# Side-chain requirements of a minibinder for an Acinetobacter YCII-related protein

The starting design is a helical minibinder of 85 residues that rests its second and third helices against a YCII-related domain-containing protein from Acinetobacter.

Target sequence, possibly a single domain of the protein: MYIIQLQYQKPLEEVDVYLRDHVKWLKQQFECGHFIAAGRKDPVTGGVLFAKNMPLAELEEILKLDPFQAVAQYDITKLDVGLTHADFENLKGI

Starting binder sequence: SEEKEKFEKEFIEYMREKFEIVAREVKKPELSKETLEKLKEMLKEMRREALDFLRKNLDMSDELFDKLDEVIDLIEDAYEELSKR

Folding the sequences together gives this model.
Amino acid sequence: MYIIQLQYQKPLEEVDVYLRDHVKWLKQQFECGHFIAAGRKDPVTGGVLFAKNMPLAELEEILKLDPFQAVAQYDITKLDVGLTHADFENLKGI
Amino acid sequence: SEEKEKFEKEFIEYMREKFEIVAREVKKPELSKETLEKLKEMLKEMRREALDFLRKNLDMSDELFDKLDEVIDLIEDAYEELSKR
């Protein structure tokens, strides 16, 4: 899976200009099965997205469509889940 | 959860009621410059409040998201209308 960290590069007021379109894009990615989870950072300096395994170039094209491209920087980490709690074994191989 | 969904519905209704109060004032044909600016500031604060709620509740259903999005659209349309005056 991929962990995508978003770091806001603009004040929250400017980020908010894109928030509704960002949420629409998020919902589309969940609907088509690309994303596993998404969350707001605490404190609110950005967000974190979890994507299923796919070719990196495909993930990069999906992220280019995110309206938050105007206001955030993206950090992509490829995670190979090797160890889980018994209740979360479904995280392996995704 | 059922309680979380009720909370989200109550917030959206709160925003609709708050907007209806402001919308009555926006519809008046002649507004002083001072009243116009006060209404614009009220609409901006309502928009900020609604967007803050959205940011804190990203897991709301598509139905409730669409309802909140509609309220935000109404707020923005009213602000734009006042800005043309």

All structures are modeled, and every effect on binding is a prediction rather than a measurement.

On binder helix 2, L51, L54 and R55 cover target L12, D16, L19, R20 and V23, with R55 forming a salt bridge to D16. On helix 3, F65 lies across target V23, K24 and K27, while D69, I72, D73 and E76 gather around target R20. Binder M60 and D62 engage target K27. Each candidate is built on and compared with the reference, the best design so far.

## Helix 2 and its surroundings

The first candidate combines M46L, L51N and D69S, and the predicted verdict is an improved binder. Position 46 makes no steady contact before or after. N51 keeps the leucine's contacts with target D16 and L19 but not R20. S69 trades salt bridges to target R20 and K24 for a hydrogen bond to R20. Binder R47 also pairs with target E13, and binder F65 exchanges target K27 for R20. No single substitution can be credited, and all three enter the reference.

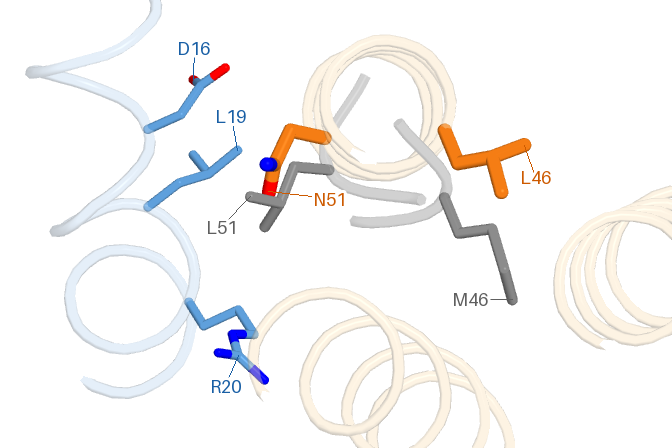
L51N and M46L with target D16, L19 and R20, showing old side chains in gray, new ones in orange and target residues in blue. These views use one predicted model apiece and draw its polar contacts as dashes; the text goes by what most predictions agree on, which may be fewer bonds.

If R55F is introduced, the target is expected to find the binder a far looser partner. The phenylalanine lies against target V23, G39 and R40, giving up the arginine's L12 contact and D16 salt bridge. New salt bridges from binder R48 and D52 to target D16 and R40, respectively, apparently fail to compensate.

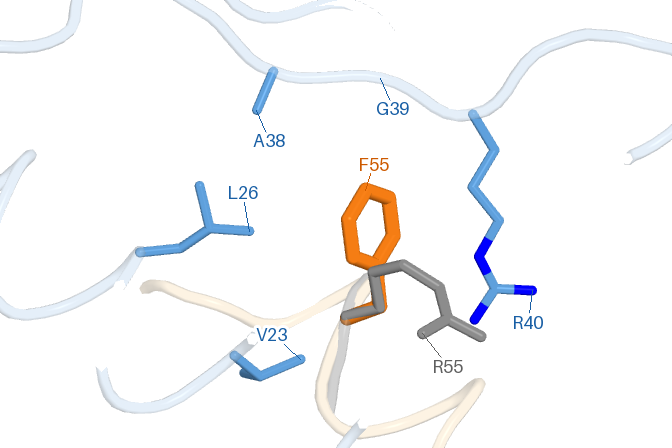
R55F, with the old binder laid onto the new pose, beside target V23, L26, A38, G39 and R40.

According to the prediction, the E34K variant binds about as well as the reference. Neither residue steadily contacts the target, which may explain why charge reversal is tolerated, although binder R47 loses its bridge to target E13. The substitution is not retained.

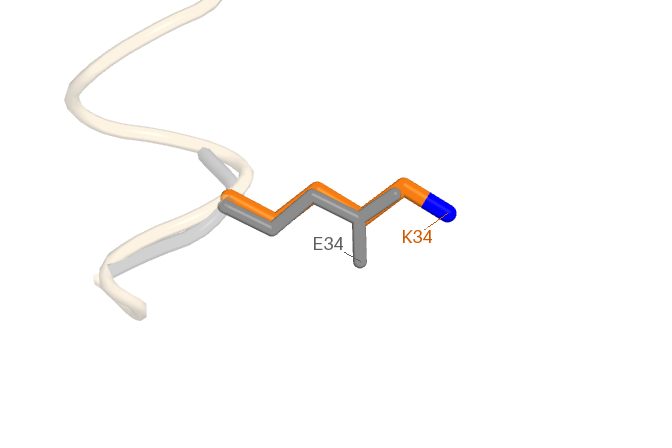
E34K, with no target residue close enough to be drawn.

N51F likely gives a better binder than the reference, as modeled. The ring keeps the contacts with target D16 and L19 and adds R20, while binder R47 parts from target E13. A broad aromatic face plausibly covers L19 and the aliphatic stem of R20 better than a small amide does. This candidate becomes the reference.

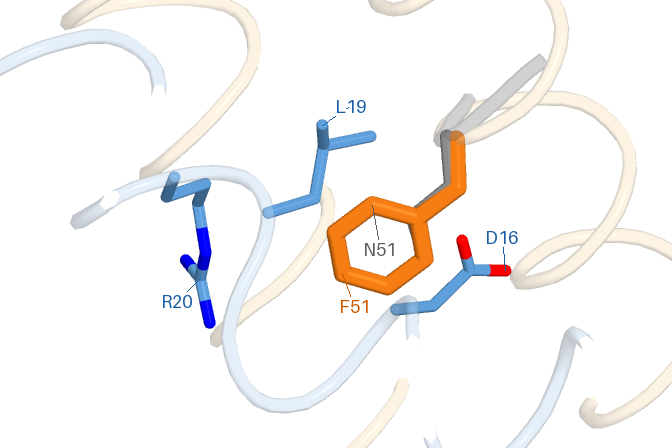
N51F beside target D16, L19 and R20.

## The end of helix 2 and the adjoining loop

For L54W, R55Y and M60E together, the computed verdict is a greatly impaired binder. W54 keeps the contacts with target L19 and R20. Y55 reaches target V15 and V44 but replaces the D16 salt bridge with a hydrogen bond. E60 loses the backbone hydrogen bond to target K27, meeting V23 and pairing with R40 instead. The lost bridge echoes R55F, though the three effects cannot be separated.

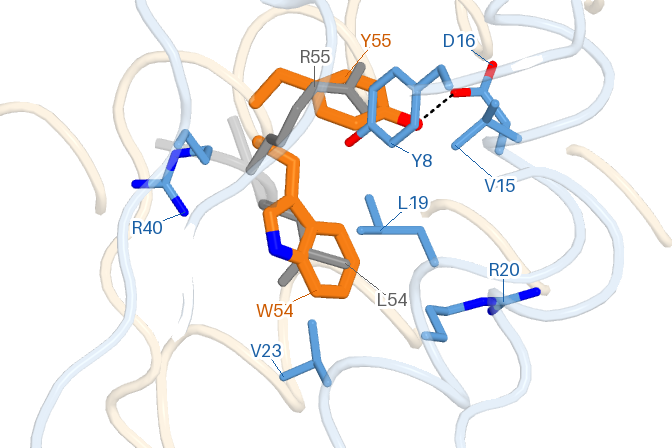
R55Y and L54W among target Y8, V15, D16, L19, R20, V23 and R40.

With L58I in place, the target is predicted to find an essentially unchanged partner. The loop leucine only grazes target V23, K27, A38 and G39, whereas isoleucine settles against V23. This conservative exchange seems to add little and is not kept.

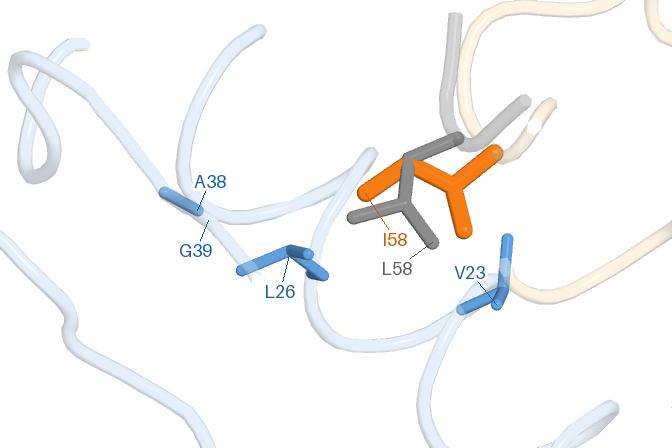
L58I near target V23, L26, A38 and G39.

## Around target D16, L19 and R20

The prediction has the S69Y variant binding far worse than the reference. The serine's hydrogen bonds with target R20 give way to packing and a hydrogen bond to that residue's backbone. Binder F51 and L54 both lose R20, suggesting that the bulky ring disturbs the fit around it.

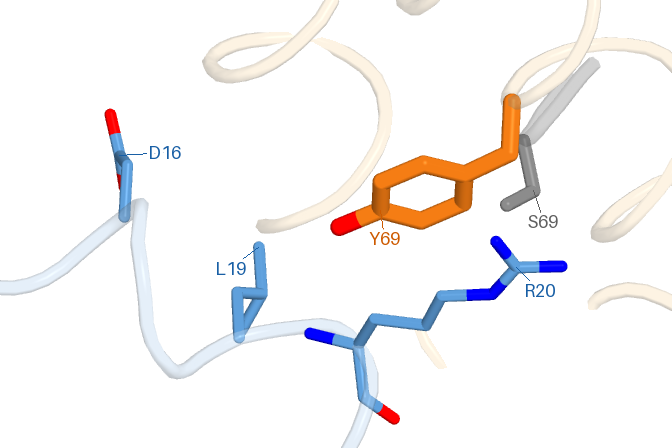
S69Y with target D16, L19 and R20.

F51I is expected to make a poorer binder than the reference. Like asparagine, isoleucine touches target D16 and L19 but misses R20, supporting the inference that the ring's reach matters. Among other shifts, binder M60 loses its backbone hydrogen bond to target K27.

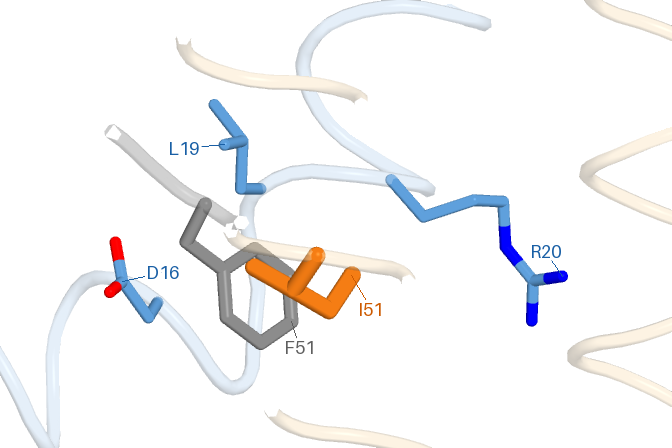
F51I beside target D16, L19 and R20.

The modeled verdict on D73Y is a severely impaired binder. A salt bridge with target R20 becomes a glancing contact, and R20 also loses its packing with binder L54 and its backbone hydrogen bond with binder S69. The carboxylate probably helps position the arginine for these other partners.

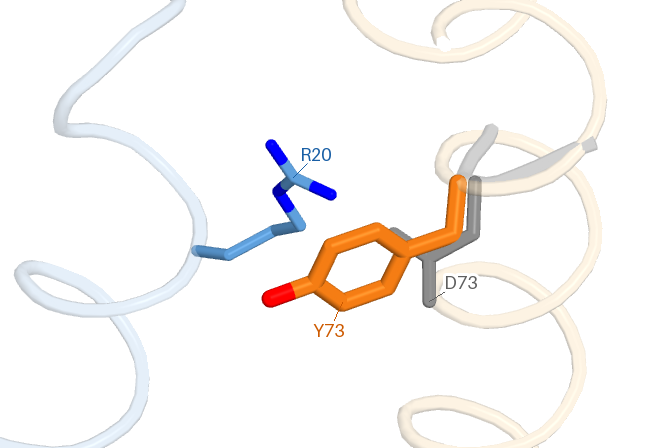
D73Y beside target R20.

If the binder carries L54A, it is predicted to be a much looser partner. Leucine rests on target L19 and R20, whereas alanine scarcely reaches L19, and binder F65 also loses target K24. The shorter side chain likely leaves a gap in the nonpolar packing.

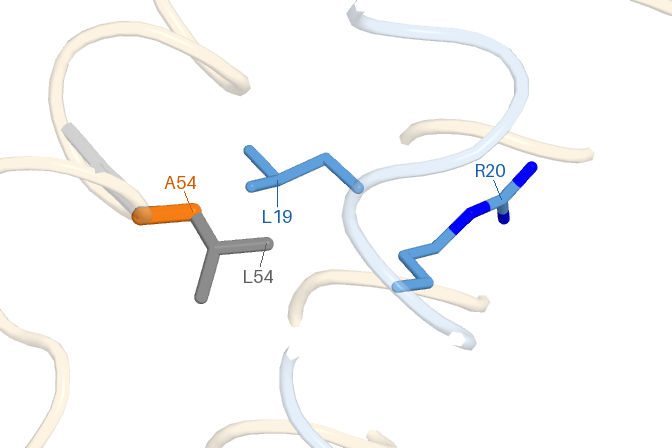
L54A with target L19 and R20.

According to the prediction, the R55I variant binds far more weakly than the reference. Isoleucine retains target R40 but loses L12, L19 and the D16 salt bridge. Binder R48 takes over L12 and D16, yet again appears to be an inadequate substitute.

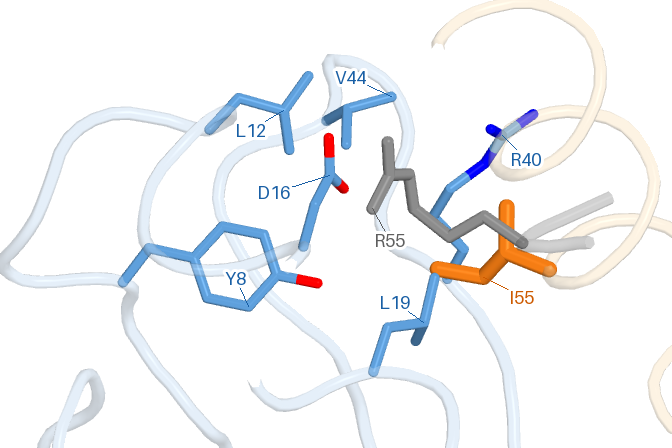
R55I among target Y8, L12, D16, L19, R40 and V44.

## Across both contact helices

F51K, F65Y and S69D together likely give a far poorer binder, by computation. The candidate cannot be placed reliably on the target, so contacts offer no explanation.

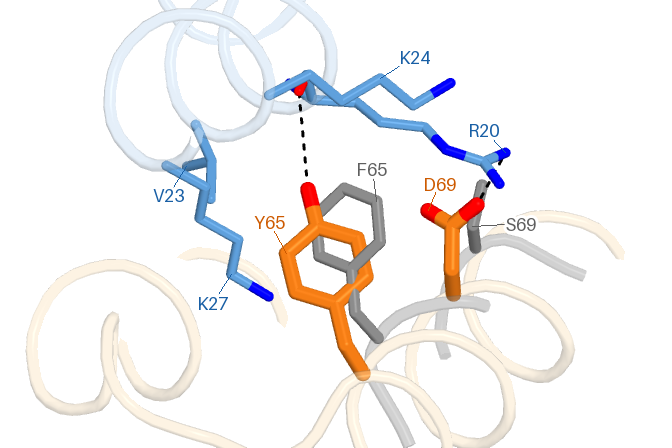
F65Y and S69D with target R20, V23, K24 and K27.

For F51L, M60L and I72Y, the predicted verdict is a strongly impaired binder. L51 loses target R20, while L60 keeps the backbone hydrogen bond to target K27 and Y72 stays against R20. Binder L54 also loses target L19. Thinner packing along helix 2 would agree with F51I, but no substitution is isolated here.

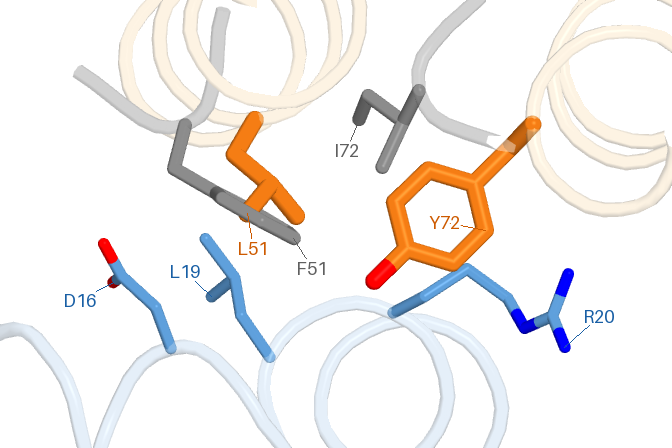
F51L and I72Y beside target D16, L19 and R20.

If R55H, L58S and S61T are combined, the target is expected to find a far looser partner. H55 keeps only target R40, S58 meets target V23, and position 61 still just brushes target K27. The other substitutions may contribute, but the loss of the bridge from position 55 to target D16 is common to every R55 replacement.

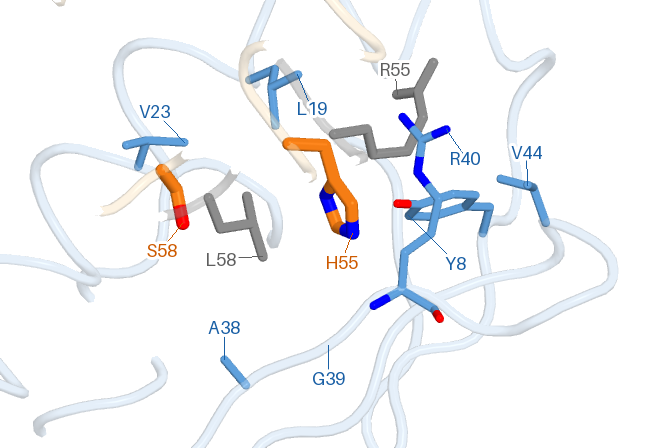
R55H and L58S among target Y8, L19, V23, A38, G39, R40 and V44.

## Helix 3 and the preceding loop

The prediction has the I72L variant binding much as the reference does. Both isomers lie against target R20, so the branching seems unimportant. The reference keeps I72.

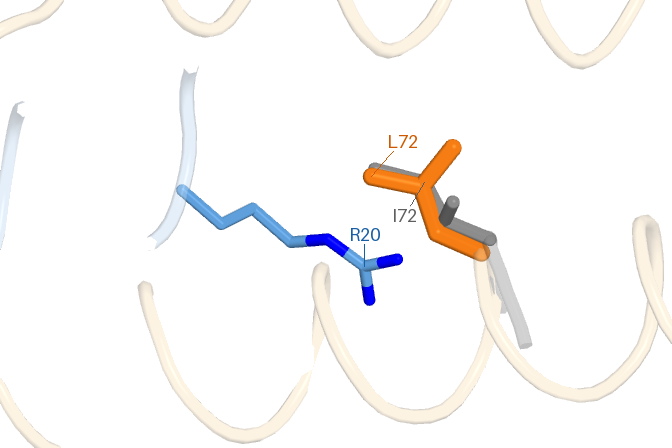
I72L beside target R20.

S61I is likely on par with the reference in predicted binding. Either residue only skims target K27, so the added hydrophobic surface probably has little to cover. The reference keeps S61.

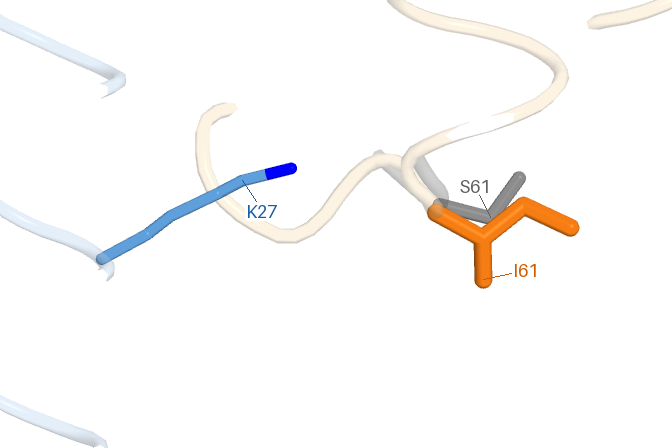
S61I near target K27.

On F51H, F65M and E76M, the computed verdict is a greatly impaired binder. H51 gains a hydrogen bond to the backbone of target D16 but leaves R20. M65 keeps target V23 and exchanges R20 and K24 for K27. M76 forfeits the salt bridge to R20, and binder I72 loses R20 as well. This broad retreat from the arginine is a plausible cause, although the share of each substitution is unknown.

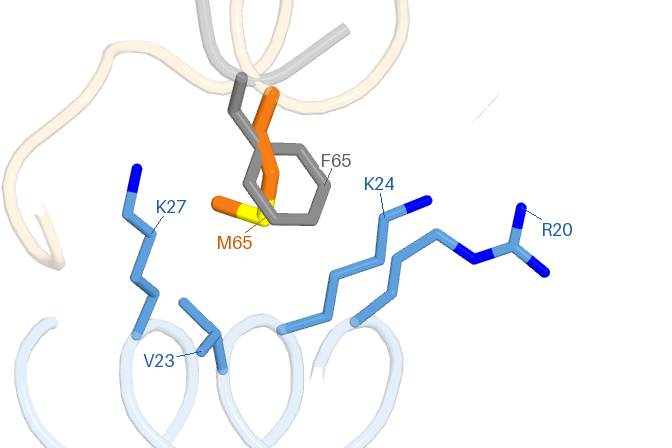
F65M with target R20, V23, K24 and K27.

## The complete interface

The best design carries M46L, L51F (by way of asparagine) and D69S. It is predicted to bind far better than the starting design, and its interface is modeled with confidence.

Final binder sequence: SEEKEKFEKEFIEYMREKFEIVAREVKKPELSKETLEKLKEMLKELRREAFDFLRKNLDMSDELFDKLSEVIDLIEDAYEELSKR

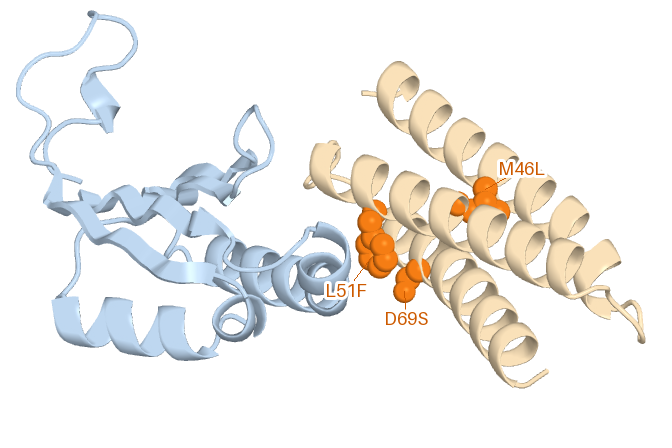
The final complex, with the target in pale blue, the binder in pale orange and side chains that differ from the start as orange spheres.

The predictions favor a binder that surrounds target R20 with both nonpolar and polar partners. Phenylalanine at binder position 51 and leucine at 54 cover it together with target L19, and either isoleucine or leucine serves at 72. A small hydrogen-bonding residue at 69 and an acid at 73 supply the polar side. At 55 the favored residue is arginine, which combines a charge for target D16 with a long stem for nearby packing. Binder F65, E76 and the M60 backbone complete the site, although these positions are altered only in combination.

The predictions disfavor aromatic or branched replacements for binder R55, tyrosine at 69 or 73, isoleucine at 51 and truncation at 54. The single substitutions at peripheral binder positions 34, 58 and 61 make little predicted difference.